# Tuning a minibinder against a PIN domain nuclease

The target was a PIN domain nuclease from Pseudomonadota: MDMRYVPDTNALIYLLDNRLAQPFPPGQYGYSVITEIELLSWPKMQPQTEGHCRDLLATMHRIELDAPIRETTITLRREHRLKLPDALIAACAIHFDAILLTNDQRLSNIPDLHCQPLELKSA

The starting design was an 87-residue minibinder: MLSARELYELLMNNESYYEEHEDEVRRRAEEYAEEAIEELEEEGGEDAERMKKAIRFAQRSAGLNKQGMAQLLSVLVSYLEEKEEEQ

Computed backbone of the complex, before any changes:
């Protein structure tokens, strides 16, 4: 499998809330365990919303936090002073040479990380 | 006859195409989805199951609006082009 995209938590929220102007692009998708935790731990989560979130995650490959990803996370935190969730998801994307779907411009300065912003619908 | 990729591109690049051709787009996308699901059921395995879930998830929103239909076509393009590359 040749994973092409890794969405961050906000990207998934935008998809579930029908806020994206364009669909997720064609390709293979993966998500990190930290993204799973952040999405499913949303305060005041309703049961039907939780089911919908789990259904979406089931369409993607779950990325495990193995030793190479953990070592990259450590380096990113030291060199770029990233918060742990940001460092983990960046490390996942780097590990698979995948594009991180994110609107967080602070991540654009990280070497070897390829980011693609998401266009949101007009309000 | 338009391929799934060509249909996807028309929806993405032509603002009025879906509104003008909704019934045909919906029919063709459903035909692609049904065929893909049948092939995936015969294939079996974890990757096939994941792709079936992706198609079914996207089908749920495809009935609602153009955005949902575009998402279904995006998933179908992913499957169909990967299959062609394996041949």
């Amino acid at each position: 499998m040749d994973m092409r995209y890794v969405p961050d938590t906000n990207a998934l929220i935008y998809l579930l809330d029908n806020r994206l102007a364009q669909p997720f692009p064609p390709g293979q998708y993966g998500y990190s365990v930290i993204t799973e935790i952040e999405l499913l731990s949303w305060p005041k989560m309703q049961p039907q919303t939780e089911g919908h979130c789990r259904d979406l995650l089931a369409t993607m490959h779950r990325i495990e936090l193995d030793a190479p990803i953990r070592e990259t996370t450590i380096t990113l935190r030291r060199e770029h002073r990233l918060k742990l969730p940001d460092a983990l998801i960046a490390a996942c994307a780097i590990h698979f040479d995948a594009i991180l779907l994110t609107n967080d411009q602070r991540l654009s300065n990280i070497p070897d990380l390829h980011c693609q912003p998401l266009e949101l619908k007009s309000a | 006859m338009l391929s799934a990729r060509e249909l996807y591109e028309l929806l993405m690049n032509n603002e009025s195409y879906y509104e003008e051709h909704e019934d045909e787009v919906r029919r063709r996308a459903e035909e692609y989805a049904e065929e893909a699901i049948e092939e995936l059921e015969e294939e079996g395995g974890e990757d096939a199951e994941r792709m079936k879930k992706a198609i079914r998830f996207a089908q749920r929103s495809a009935g609602l609006n153009k955005q949902g239909m575009a998402q279904l076509l995006s998933v179908l393009v992913s499957y169909l082009e990967e299959k062609e590359e394996e041949q």

Every structure and binding outcome here was computed rather than measured in an experiment.

1. R60H replaced the binder's Arg60, which hydrogen-bonded to the target's His52 and formed a salt bridge with its Asp55. Think of it as a large downgrade to predicted binding relative to the baseline, the best design so far. No reliable pose emerged. Histidine is shorter and mostly uncharged, so it probably could not maintain the salt bridge.

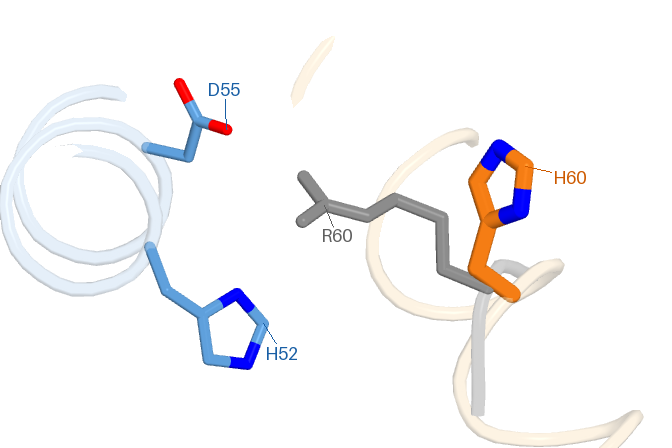
R60H overlaid on the earlier pose near His52 and Asp55, with the old side chain gray, the new one orange and target residues blue. In every panel, a dashed line is a polar contact in that particular model; some don't hold up in repeat predictions, and the text doesn't count them.

2. Q67K changed the binder's Gln67, which hydrogen-bonded to the backbone of the target's Leu20 and rested against its Lys121. After this mutation, predicted affinity fell far below the baseline. The model could not place the binder confidently, perhaps because the new positive charge would have sat beside Lys121.

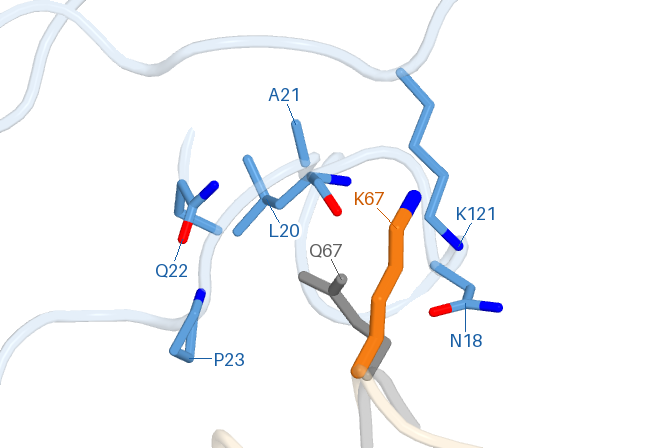
Q67K overlaid on the earlier pose, with the target's Leu20, Lys121 and neighbors.

3. Y8V swapped out Tyr8, in the binder's first helix, which lay against the target's Pro23 and Pro26. Honestly, the mutant looked like a big step backward in the predictions. It had no dependable pose. Aromatic rings stack well on prolines, and valine likely lacked the reach and flat face to cover these two.

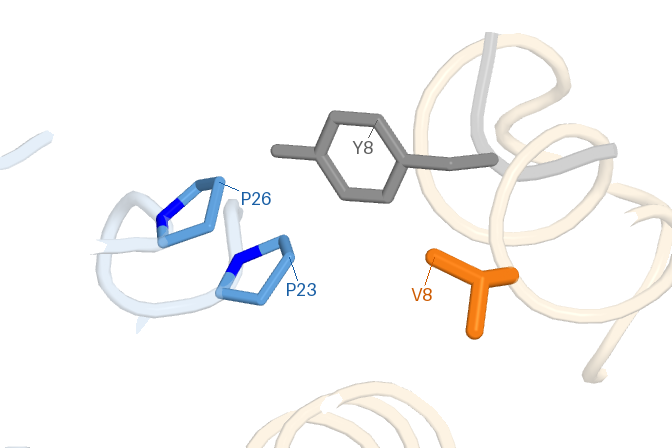
Y8V with the target's Pro23 and Pro26.

4. Y8L and R60T together altered the binder's contacts with the target's prolines and with its His52 and Asp55. The pair was predicted to strongly disfavor binding. The pose was again uncertain. Losing either the aromatic ring or the long, charged side chain could have been responsible, and this variant could not separate them.

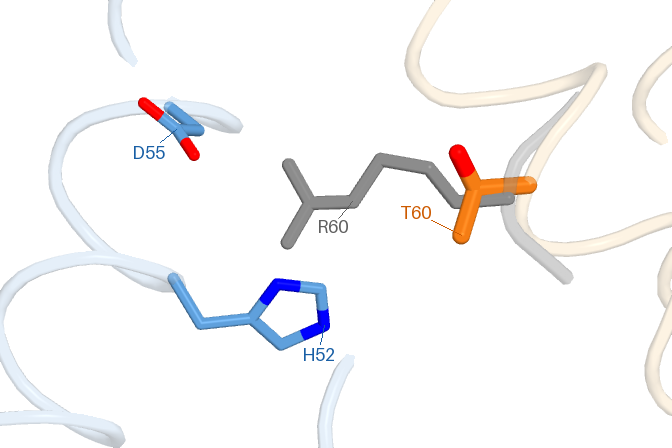
R60T overlaid on the earlier pose, with the target's His52 and Asp55.

5. Q71M and E82Q both fell in the binder's fourth helix. Gln71 touched the target's Pro23 and hydrogen-bonded to its Phe24 backbone, while Glu82 hydrogen-bonded to its Gln28. Think of the pair as a major predicted downgrade. Gln82 kept its bond, but Met71 gave up the old contacts and leaned on the target's Leu15. The lost backbone bond, which methionine's side chain cannot make, was a plausible cause, though neither mutation was tested alone.

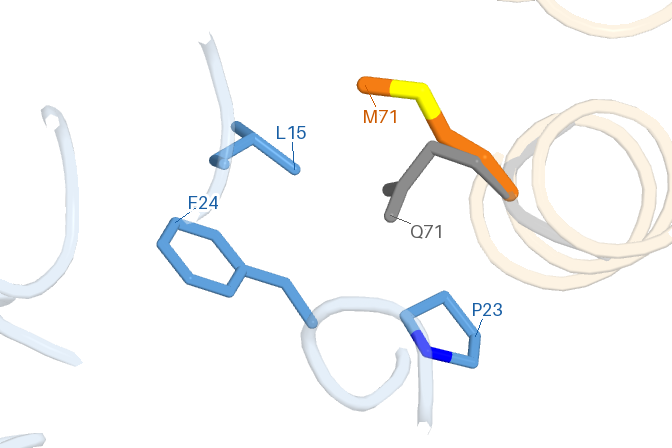
Q71M with the target's Leu15, Pro23 and Phe24.

6. F57N replaced Phe57, in the binder's third helix, which nestled against His52, Asp55, Leu56 and Thr59 on a target helix. Afterward, the binder showed a steep loss in computed affinity. No convincing pose remained, suggesting that a small polar amide could not cover the surface the ring had occupied.

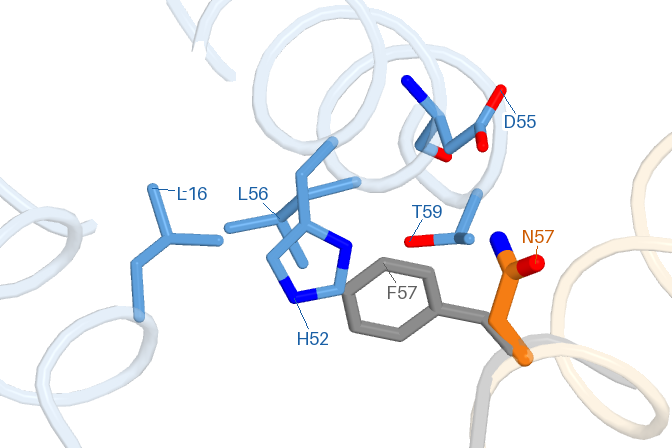
F57N overlaid on the earlier pose, with the target's Leu16, His52, Asp55, Leu56 and Thr59.

7. F57Q and A70I changed that same ring along with the binder's Ala70, which sat against the target's Pro23. Honestly, the modelled double mutant looked far worse than the baseline. The binder shifted, leaving Gln57 against the target's Gln28 and Ile70 without a steady partner. The binder's Met12 also lost the target's Gln22, and its Arg50 lost Thr59 and Met60. The missing ring, crowding by isoleucine, or both may have displaced it.

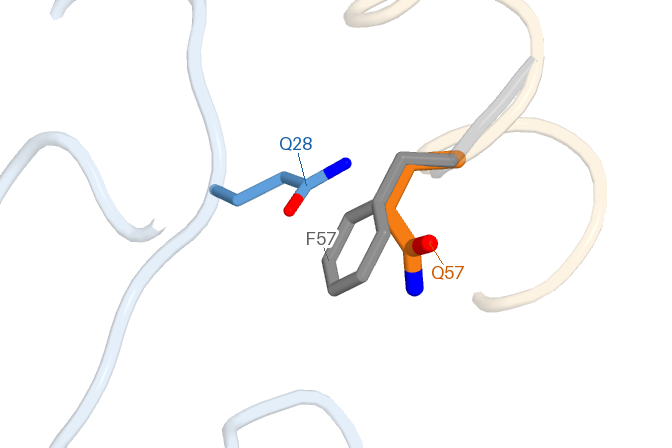
F57Q with the target's Gln28, the old binder laid onto the new pose.

8. M12L changed the binder's Met12, a first-helix residue touching the target's Gln22 and Pro23. This mutation was predicted to favor binding, and the variant became the baseline. Leu12 kept only the Pro23 contact, so added contacts did not explain the gain. A compact, less flexible hydrophobic side chain may simply have suited the proline.

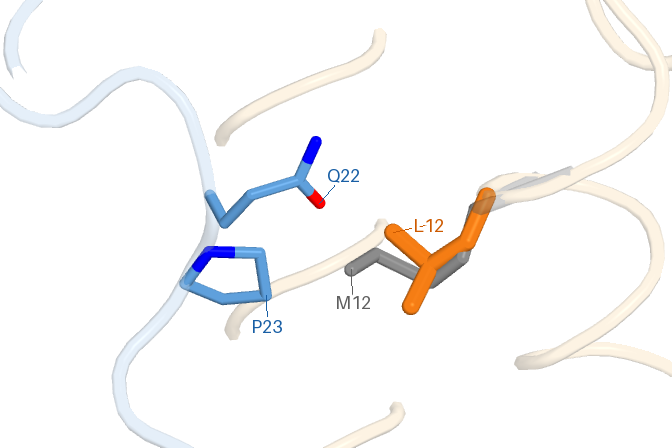
M12L with the target's Gln22 and Pro23.

9. Q67A trimmed the binder's Gln67, which in this baseline rested on the target's Lys121. Think of it as a severe downgrade to modelled binding. The binder found no trustworthy pose. Taken with Q67K, this suggested that the site needed a side chain long enough to reach the target without bringing a positive charge.

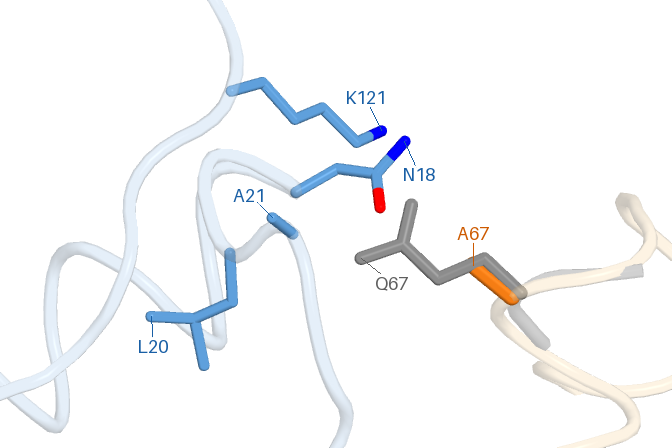
Q67A overlaid on the earlier pose, with the target's Asn18, Leu20, Ala21 and Lys121.

10. F57M put methionine in place of the binder's ring against the target's His52, Asp55, Leu56 and Thr59. After the swap, expected affinity dropped far below the baseline. The pose could not be pinned down. Hydrophobicity alone was apparently not enough, and the ring's broad, rigid shape probably mattered too.

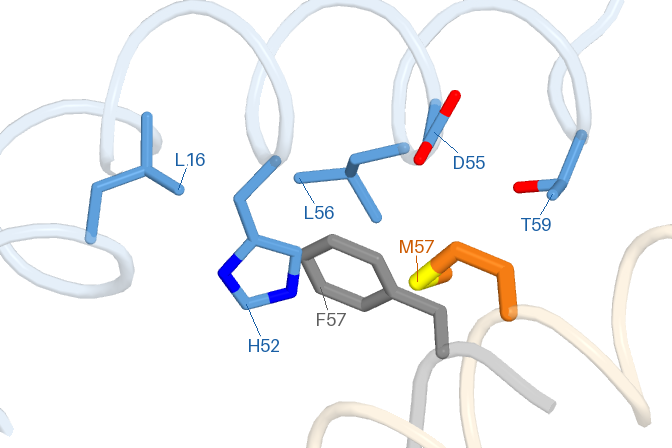
F57M with the target's Leu16, His52, Asp55, Leu56 and Thr59.

11. N65D changed Asn65, a binder loop residue with no consistent target contact. Honestly, the mutant looked like an improvement in predicted binding, and it became the baseline. Asp65 hydrogen-bonded to the target's Asn18 and formed a salt bridge with its Lys121. The binder's Gln67 also gained contact with the target's Ala21, and its Gln71 with Leu15. The negative charge likely anchored the loop beside the lysine at almost no change in size.

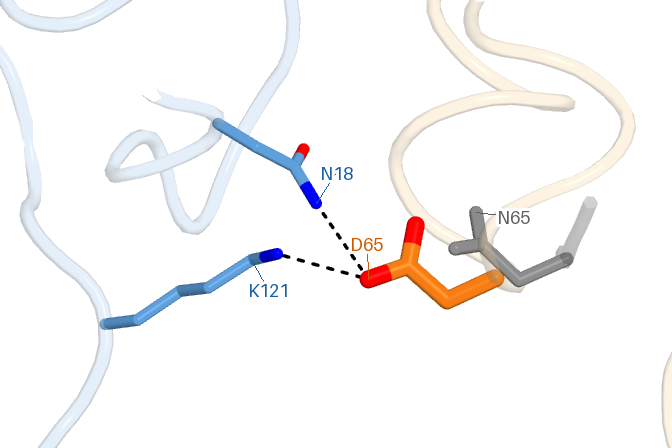
N65D with the target's Asn18 and Lys121.

12. L64K replaced the neighboring binder residue, Leu64, which only grazed the target's Asn18. The mutation had a roughly neutral influence on computed binding and was not kept. Lys64 made no lasting contact, so the leucine's light touch had probably contributed little.

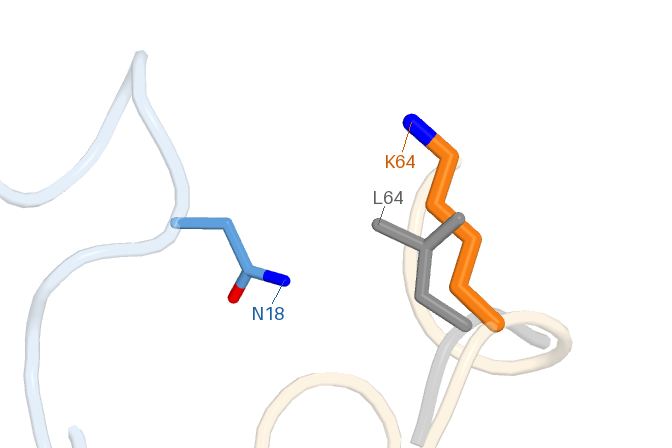
L64K with the target's Asn18.

13. A4P changed Ala4, early in the binder's first helix and without a steady target contact. Think of it as a neutral mutation for predicted binding, leaving the baseline in place. Pro4 did not engage the target either. Proline often disrupts helices but is better tolerated near their start, which may have spared this one.

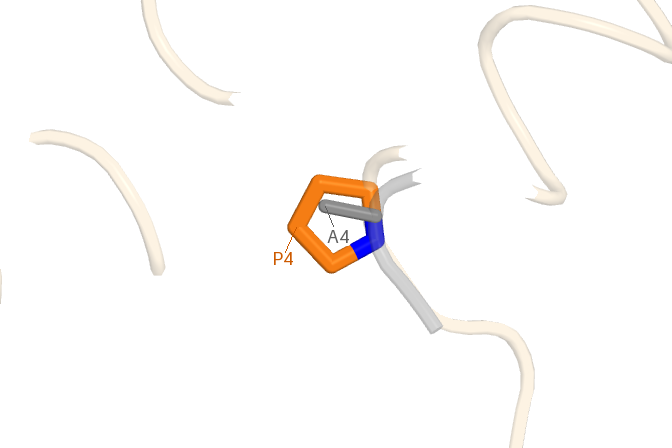
A4P, with no target residue close enough to draw.

14. M1G removed the side chain from the binder's first residue, which had no regular partner on the target. Afterward, modelled affinity was about level with the baseline, and the mutation was dropped. Gly1 likewise made no stable contact, as would fit a loose chain end.

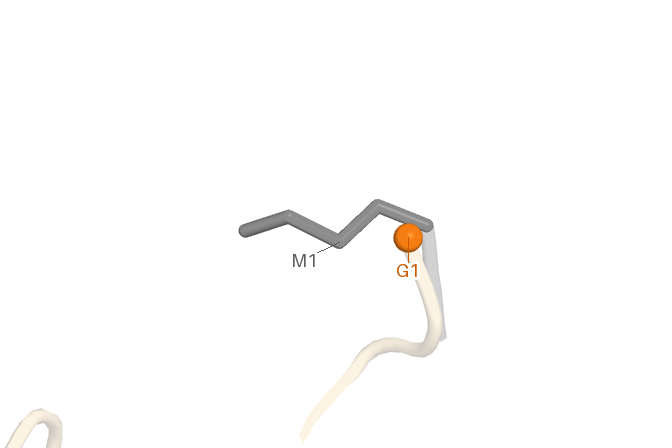
M1G, with no target residue near enough to show.

15. G63H and L80E changed the binder's third and fourth helices at positions with no steady target contact. Honestly, the double mutant looked like a step forward in the predictions, and both mutations entered the baseline. Neither new residue engaged the target, and the binder's Ser78 stopped resting on the target's Pro26, so the contacts did not explain the result. Replacing a helical glycine or adding a surface charge might have helped the binder's fold, but neither mutation could be credited alone.

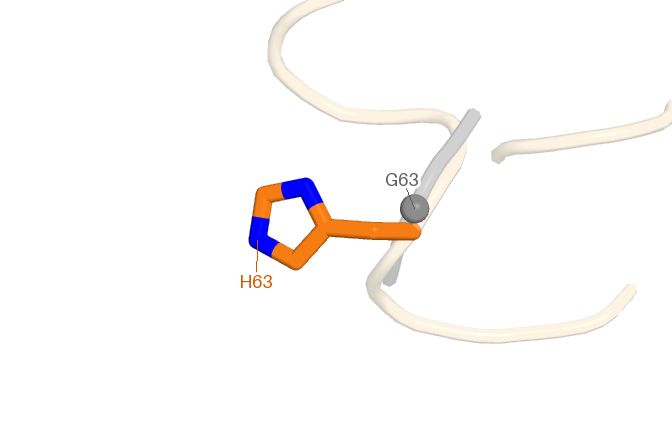
G63H, with no target residue within drawing range.

16. A54S added a hydroxyl to the binder's Ala54, which sat against the target's Thr59. Its influence on predicted binding was about neutral, so alanine stayed. Ser54 kept the same contact, suggesting that either small side chain fitted there.

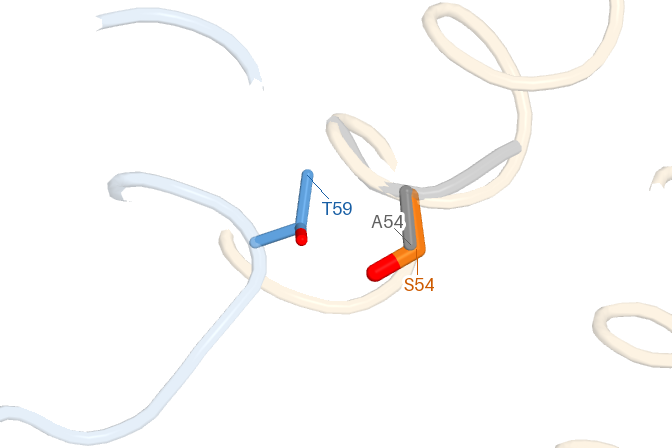
A54S with the target's Thr59.

17. L12V shortened the binder's Leu12, which lay on the target's Pro23. Think of it as roughly even in computed binding, with leucine retained. Val12 still reached the proline, consistent with a compact hydrophobic group being all this position needed.

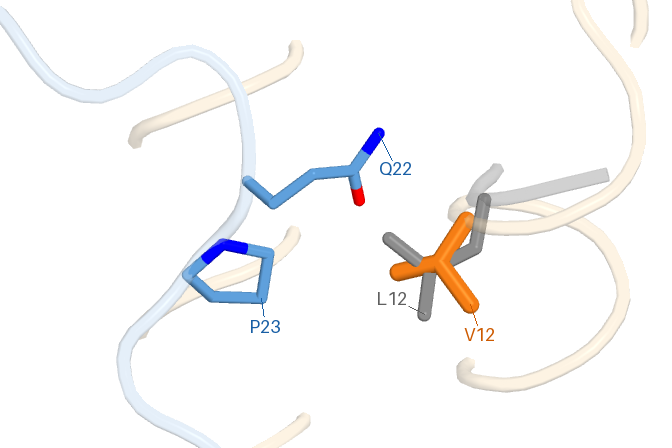
L12V with the target's Gln22 and Pro23.

18. F57E placed an acid where the binder's Phe57 met the target's His52, Asp55, Leu56 and Thr59. After this mutation, the binder showed a large predicted loss in affinity and the baseline stood. No credible pose was found. Like the other replacements here, glutamate lacked the ring, and its charge may also have been repelled by Asp55.

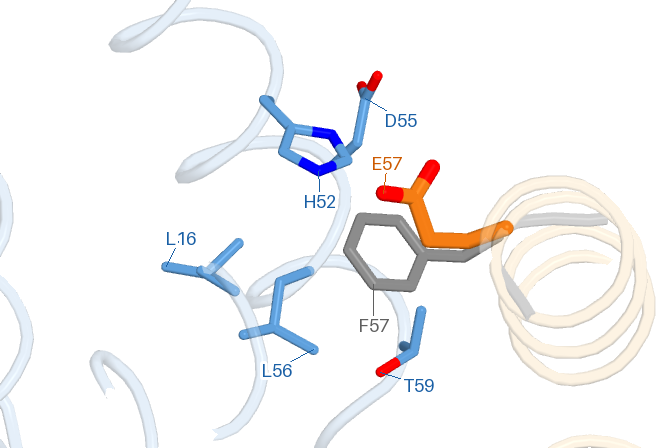
F57E overlaid on the earlier pose, with the target's Leu16, His52, Asp55, Leu56 and Thr59.

The best design carried M12L, G63H, N65D and L80E. It had a confidently modelled interface and was predicted to bind far better than the starting design.

Its sequence was: MLSARELYELLLNNESYYEEHEDEVRRRAEEYAEEAIEELEEEGGEDAERMKKAIRFAQRSAHLDKQGMAQLLSVLVSYEEEKEEEQ

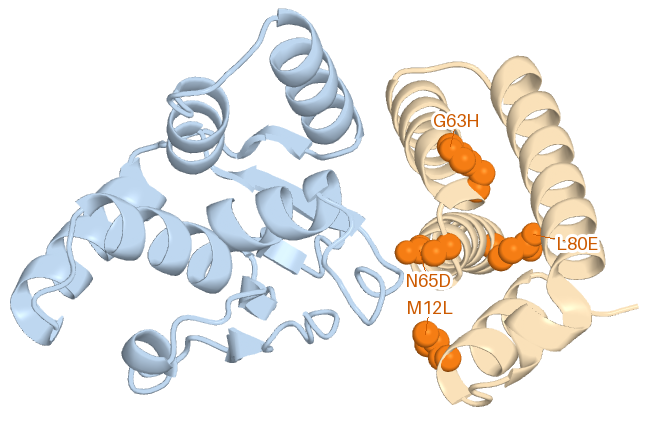
The final complex, with the target pale blue, the binder pale orange and the mutated side chains as orange spheres.

For this target, the predictions favored a binder that covered two patches. On the target helix spanning His52 to Thr59, they favored an aromatic ring at binder position 57, arginine at 60 to pair with Asp55, and a small residue at 54. On the target's proline-rich loop, they favored tyrosine at binder position 8 and leucine or valine at 12. The binder's Gln71, Ser74 and Ser78 hydrogen-bonded to that loop's backbone, though none was tested alone. Beside the target's Lys121, aspartate at binder position 65 and glutamine at 67 fared best.

The predictions argued against losing the ring at binder position 8 or 57, shortening Arg60, or putting lysine or alanine at 67. Binder positions 1, 4 and 64 tolerated the mutations tried, and His63 and Glu80 were favored as a pair for reasons that remained unclear.